Q: The target is a bacterial DUF2251 domain-containing protein: MAARLVAEQEIRVGEPIVLEGASPTPPFAVVFEDDGDTGYFYALDTSREGNPIVDALHIYNVAGVTDRHLPSTVQIVWSADDRKAALLINGYPHAVFDFAAQRGYCRGGFPPPAPNGWTKHGHEWDDGVQELFR

The starting minibinder is: QYREVDDSFFDDSDDEIDENGRRRKKIQYDYDNPEIREKVMKKIEEVMEKQSPRLSKSVNKIIDILRR

Computed backbone of the complex, before any changes:
Amino acid sequence: MAARLVAEQEIRVGEPIVLEGASPTPPFAVVFEDDGDTGYFYALDTSREGNPIVDALHIYNVAGVTDRHLPSTVQIVWSADDRKAALLINGYPHAVFDFAAQRGYCRGGFPPPAPNGWTKHGHEWDDGVQELFR
Amino acid sequence: QYREVDDSFFDDSDDEIDENGRRRKKIQYDYDNPEIREKVMKKIEEVMEKQSPRLSKSVNKIIDILRR
């Protein structure tokens, strides 16, 4: 079975935007945010009462992005089982959330896990995440 | 709507230019800079407690979609 592209948007790094990517099967979703200064990727579990955001990853600081004057394409892809999501920028995977394992991965490996988040695991990148999308 | 894709997006190396001629964004994180660390940590702590109006609009849209 193949992964599914659920969201695609041309962006300019540093221009504020929010891009949603709901799982094809409830209750999970992800959100990409560029707030004008910094880029983030959030995991959502809408079965929770209150704030559905359960984890958050730092993707970039606008000042730290090379060639930010050129447009980029942001895509959100879900695995075939609807339980893992990837953030792609110009086709390159920058972040993954695994909702089955309650774990996030990003290239910078930051931040440390939030005390009120879903995991105590760090966010270090692991190339083995590609196995989640087979 | 959904569009099926294969998993080839993980097969690419760290090459600077992808097969479509697009340049990968190079990101400098600079986590040794305490101002950068503090800014990011503060934003994430705030988001994990409550969202800004713009983010809250998108979160509410997701809740409506997933609960129908």

A: Every structure and binding effect discussed here is computed, not measured.

Q: The first round is p.Tyr31Phe + p.Glu49Lys. Binder Tyr31 hydrogen-bonds to target His58 and rests against Gly108 and Phe110, while Glu49 only grazes the target. Is predicted binding up, down or flat?

A: Flat, so neither mutation is kept. Phe31 still meets His58 and Gly108, suggesting that the hydroxyl's hydrogen bond is dispensable. Lys49 stays peripheral.

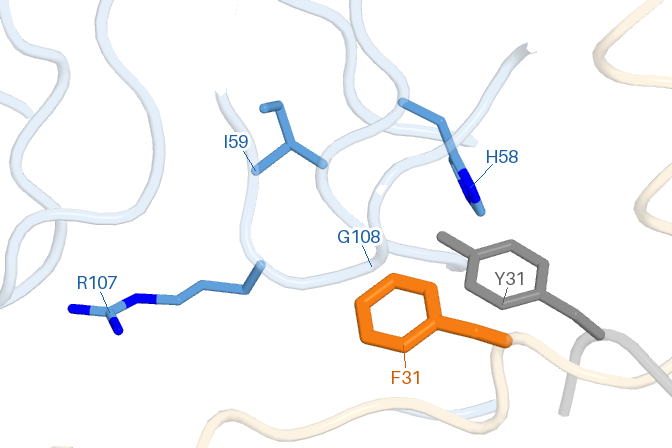
p.Tyr31Phe near target His58 and Gly108, with the old side chain gray, the new one orange and the target blue. Only one of the repeated predictions is pictured each time, with dashes for its possible hydrogen bonds; a bond that most other predictions lack is treated as absent in the text.

Q: Binder Gln28 pairs its backbone with target Gly64. Which way does p.Gln28Val move predicted binding?

A: Neither way. Valine keeps the pairing, which probably depends little on the side chain.

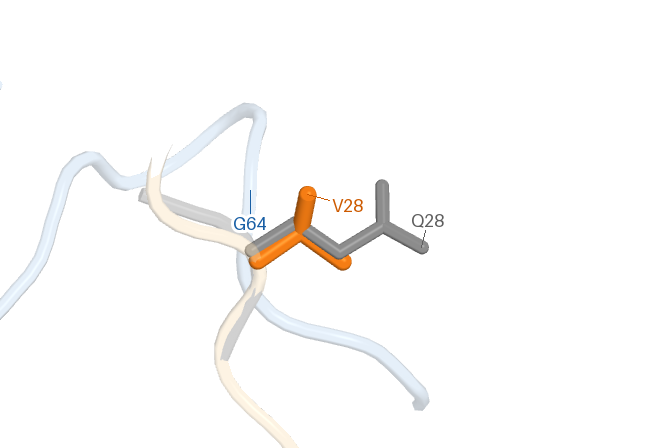
p.Gln28Val beside target Gly64.

Q: Binder Arg22 hydrogen-bonds to target Thr73 and touches Asn90. Does p.Arg22Gln tighten or loosen modelled binding?

A: Seemingly neither. Gln22 finds no lasting partner, so the arginine's contacts appear expendable.

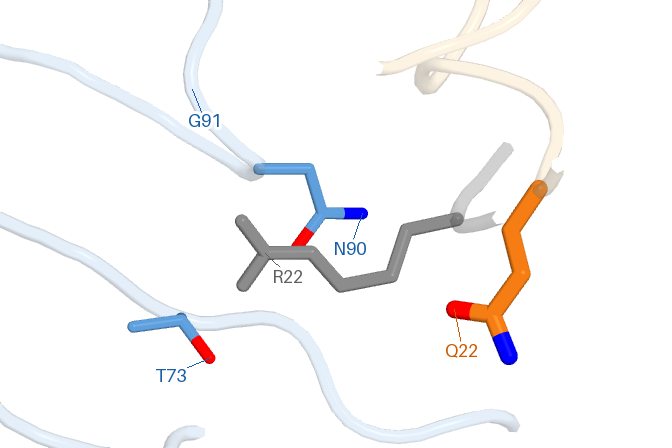
p.Arg22Gln near target Thr73 and Asn90.

Q: Binder strand residue Val5 pairs with target Ala3 and touches Val77, while Lys50 brushes Asn51. Is p.Val5Ile + p.Lys50Gly predicted to be beneficial?

A: Yes, and both enter the working design. Ile5 keeps the pairing and reaches target Leu5 instead of Val77; Gly50 remains marginal. Isoleucine may fit better, or glycine may ease the turn between the binder's helices, but their effects cannot be separated.

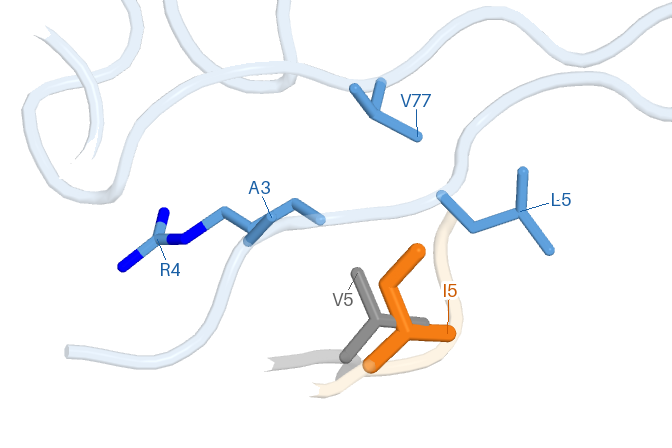
p.Val5Ile among target Ala3, Leu5 and Val77.

Q: Binder Tyr31 still meets target His58, and Ile44 in the first helix sits against Tyr40, Ala56 and Pro111. Would p.Tyr31Asp + p.Ile44Met give a stronger or weaker predicted binder?

A: A comparable one. Met44 covers the same hydrophobic patch. Asp31 hardly reaches the target, so even the ring at 31 seems optional.

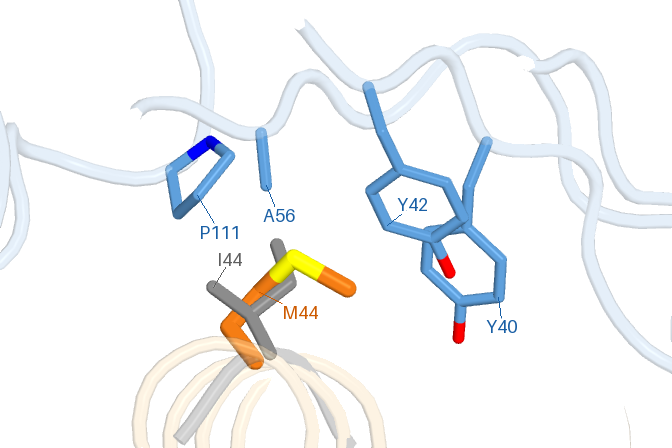
p.Ile44Met against target Tyr40, Ala56 and Pro111.

Q: Next is p.Ile62Val + p.Arg67Tyr. Binder Ile62, in the second helix, contacts target Glu20, Ala29 and Leu44; Arg67 hydrogen-bonds to the backbone of Thr46 and Arg48. Up, down or flat?

A: Flat, by prediction. The shorter Val62 loses Leu44, while Tyr67 leans on Pro26 and bonds to Thr46. Loss and gain may cancel.

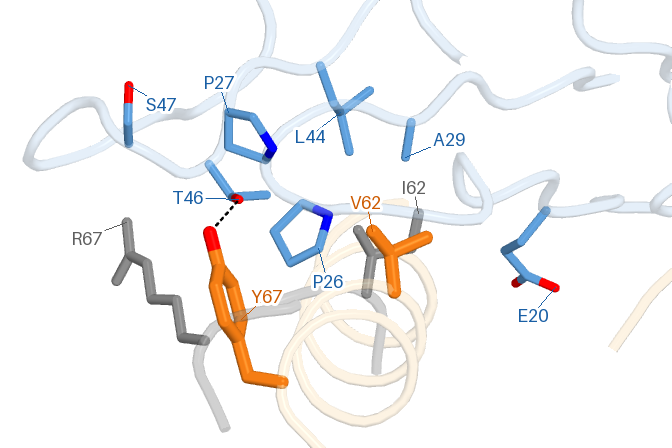
p.Ile62Val + p.Arg67Tyr near target Glu20, Pro26, Ala29, Leu44 and Thr46.

Q: Binder Arg3 and Lys61 form salt bridges with target Glu8 and Glu20, respectively. What direction does predicted binding take with p.Arg3Lys + p.Lys61Leu?

A: It holds level. Both bridges go, though Lys3 retains the backbone pairing with target Leu5. Such charge pairs may add little where water competes for them.

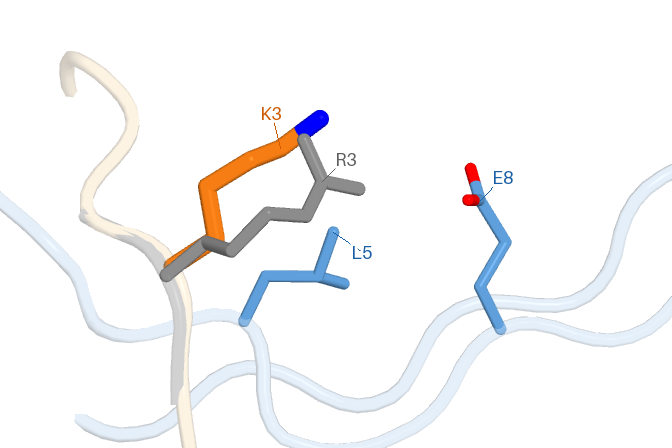
p.Arg3Lys beside target Leu5 and Glu8.

Q: Binder Val40, in the first helix, lies against target His58 and Phe110. Does p.Val40Ile tighten or loosen the modelled interaction?

A: It tightens it, by the look of it, and joins the working design. Ile40 has the same partners, so its extra methyl group probably fills the space against those rings more snugly.

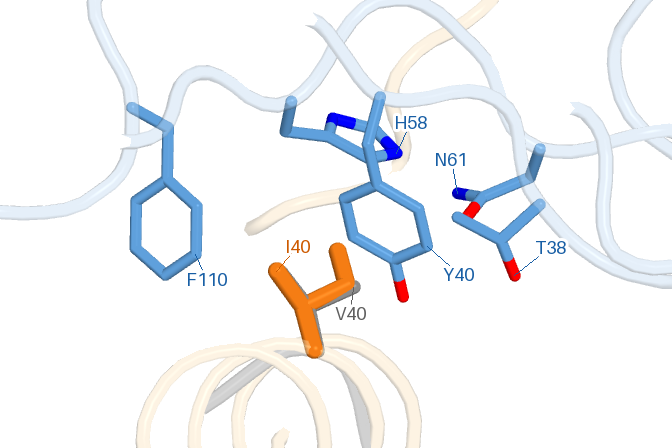
p.Val40Ile against target His58 and Phe110.

Q: In the binder's long loop, Lys26 pairs its backbone with target Thr66, and Ile27 touches Tyr60. Is p.Lys26Thr + p.Ile27Tyr expected to help?

A: No, it looks inconsequential. Tyr27 also reaches Val65 and His94, but Thr26 loses its hold, perhaps offsetting the broader aromatic contact.

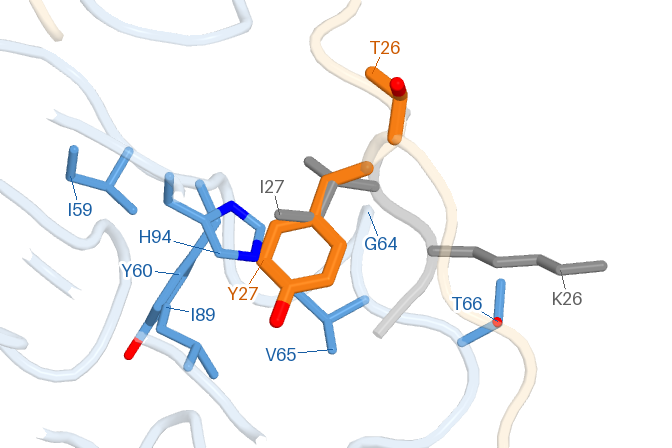
p.Lys26Thr + p.Ile27Tyr near target Tyr60, Val65, Thr66 and His94.

Q: In the binder's second helix, Leu55 contacts target Val18, Glu33 and Tyr42, and Val59 contacts Pro52. Is p.Leu55Asp + p.Val59Arg a stronger or weaker predicted binder?

A: Weaker, so the working design stands. Asp55 disengages, and Arg59 trades Pro52 for Asn51. Charges probably suit this largely hydrophobic face poorly, especially an acid near target Glu33, though either mutation could be responsible.

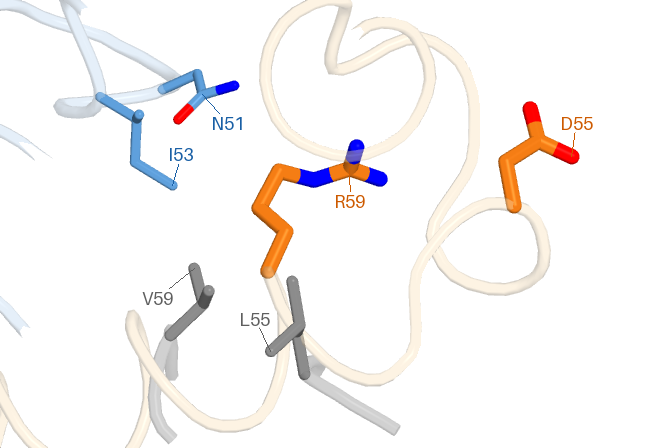
p.Leu55Asp + p.Val59Arg near target Asn51 and Ile53.

Q: Binder Glu4 touches target Ala2, and Ser58 hydrogen-bonds to Glu20. With p.Glu4Asp + p.Ser58Asn, is predicted binding up, down or flat?

A: Down. Asp4 still touches Ala2, and Asn58 keeps the bond while adding Val18. Nearby, binder Tyr2 and Ile5 lose some packing, but the contacts offer no clear explanation.

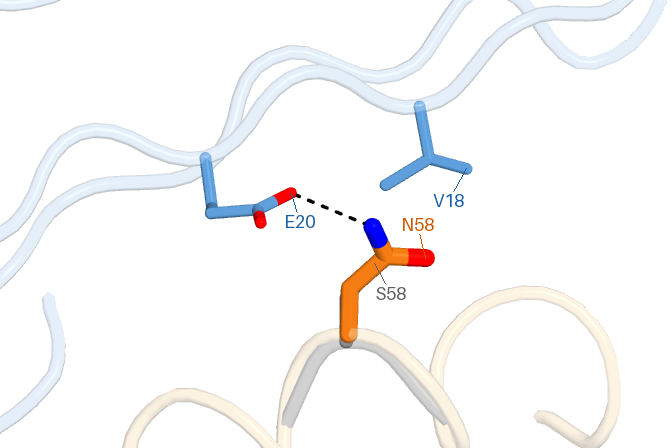
p.Ser58Asn beside target Val18 and Glu20.

Q: Binder Phe10 nestles among target Pro93, Val96, Trp125, Val129, Gln130 and Phe133; Met41 touches Phe110 and Pro112. Which way does the prediction move for p.Phe10Met + p.Met41Gln?

A: It stays put. Met10 gives up Val96 and Trp125 but gains a backbone hydrogen bond to Gln130, and Gln41 retains Phe110. This pocket apparently does not require a ring.

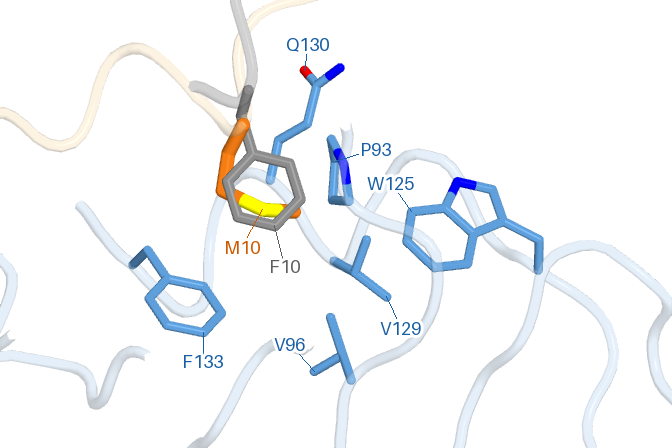
p.Phe10Met near target Pro93, Val129, Gln130 and Phe133.

Q: Binder Asp6 grazes target Met1, and Asp7 pairs with its backbone. Does p.Asp6Tyr + p.Asp7Val tighten or loosen predicted binding?

A: Apparently neither. Tyr6 rests on Met1, and Val7 keeps the pairing while reaching Leu88. The binder's strand loses packing on target Ala2 and Ala3, which may cancel the gain.

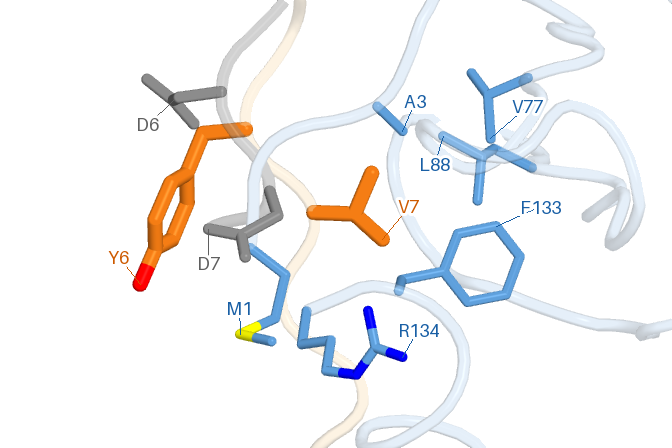
p.Asp6Tyr + p.Asp7Val near target Met1 and Leu88.

Q: Binder Ile5 pairs with target Ala3 and touches Leu5, while Glu49 skims Asn51 and Asn116. Is p.Ile5Glu + p.Glu49Leu beneficial in the model?

A: No, it makes little difference. Leu49 stays peripheral, while Glu5 loses the pairing and binder Tyr2 loses its packing. The contacts don't explain this tolerance, which cautions against crediting Ile5 for the earlier gain.

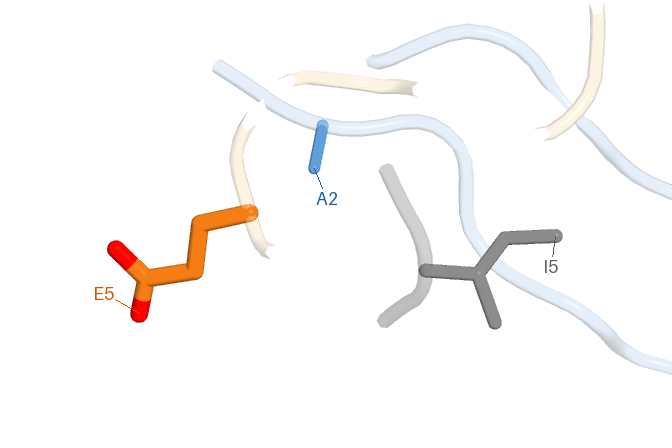
p.Ile5Glu near target Ala2.

Q: Binder Arg37 lies on target Phe110, and Met48 fits among Ile53, Val54, Asp55, Ala114 and Asn116. Would p.Arg37Phe + p.Met48Phe be predicted stronger or weaker?

A: Weaker. Both rings keep those neighbours, and Phe48 adds Gly117 but loses a backbone hydrogen bond to Asn116. A rigid ring may fit less well than flexible methionine, although Phe37 could also be the cause.

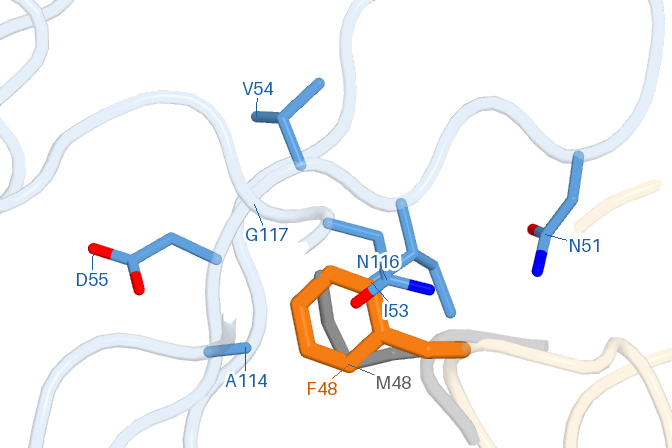
p.Met48Phe among target Ile53, Val54, Asp55, Asn116 and Gly117.

Q: Binder Asp7 pairs with target Met1, and Val59 rests on Pro52. After p.Asp7Trp + p.Val59Tyr, is predicted binding up, down or flat?

A: Sharply down. Trp7 leaves Met1 for Phe133 and Arg134. Tyr59 spreads onto Leu44 and Ile53, while binder Ile62 and Ile63 lose Leu44 and Pro52, respectively. Tyrosine may crowd the helix, but tryptophan's share is unknown.

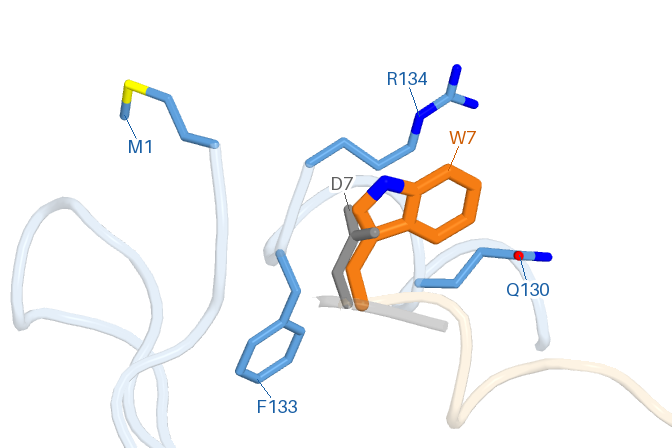
p.Asp7Trp near target Met1, Phe133 and Arg134.

Q: Binder Phe10 occupies the pocket by target Trp125 and Phe133. Lys25 touches Val65 and hydrogen-bonds to Ser72 and the backbone of Asp67 and Leu70. Which way does p.Phe10Leu + p.Lys25Met shift predicted binding?

A: Upward, and both are kept. Leu10 retains only Gln130 and Phe133. Met25 settles against Val13, Tyr60, Val65 and Ile89, while binder Arg23 now bonds to the backbone of target Leu70 and Pro71. Hydrophobic packing with a neighbour taking over the polar role is a plausible reason, though neither mutation appears alone.

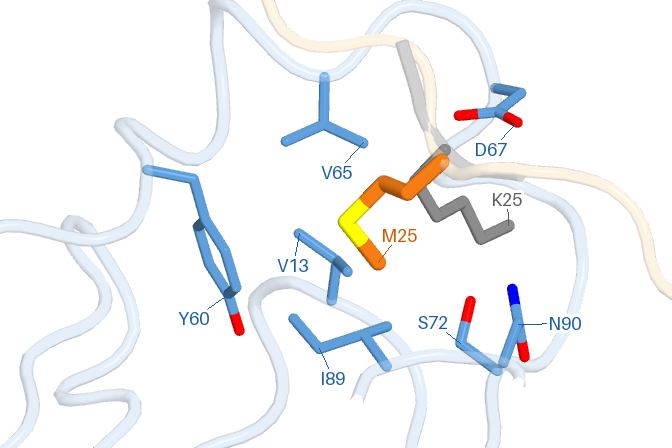
p.Lys25Met among target Val13, Tyr60, Val65 and Ile89.

Q: Which design is best overall?

A: The one carrying p.Val5Ile + p.Phe10Leu + p.Lys25Met + p.Val40Ile + p.Lys50Gly. It is predicted to bind far better than the start, with a confidently modelled interface: QYREIDDSFLDDSDDEIDENGRRRMKIQYDYDNPEIREKIMKKIEEVMEGQSPRLSKSVNKIIDILRR

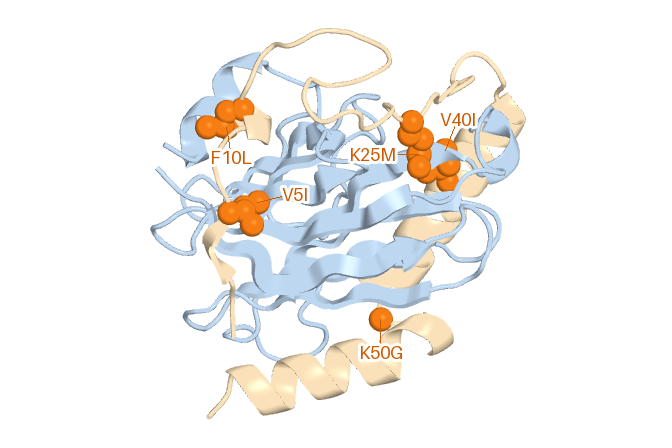
The final complex, with the target pale blue, the binder pale orange and the changed side chains as orange spheres.

Q: What does this target want from a binder?

A: The predictions favor well-fitted, medium-sized hydrophobic side chains. On the first helix, these are Ile40 against target His58 and Phe110, the only gain traced to a single mutation, along with isoleucine or methionine at 44 and Met48. On the second, Leu55, Val59, Ile62 and Leu66 cover the face around target Tyr42, Pro52, Leu44 and Phe28. In the loop, binder Phe9 and Leu10 meet target Phe133, Met25 reaches target Tyr60 and Ile89, and Arg23 supplies hydrogen bonds.

Binder positions 3, 22, 28, 31, 49 and 61 look permissive. The predictions disfavor charges at 55 and 59, large rings at 7 and 59 or at 37 and 48, and Asp4 with Asn58. Each warning comes from paired mutations, but both variants replacing Val59 fare worse, so a compact hydrophobic residue looks safest there.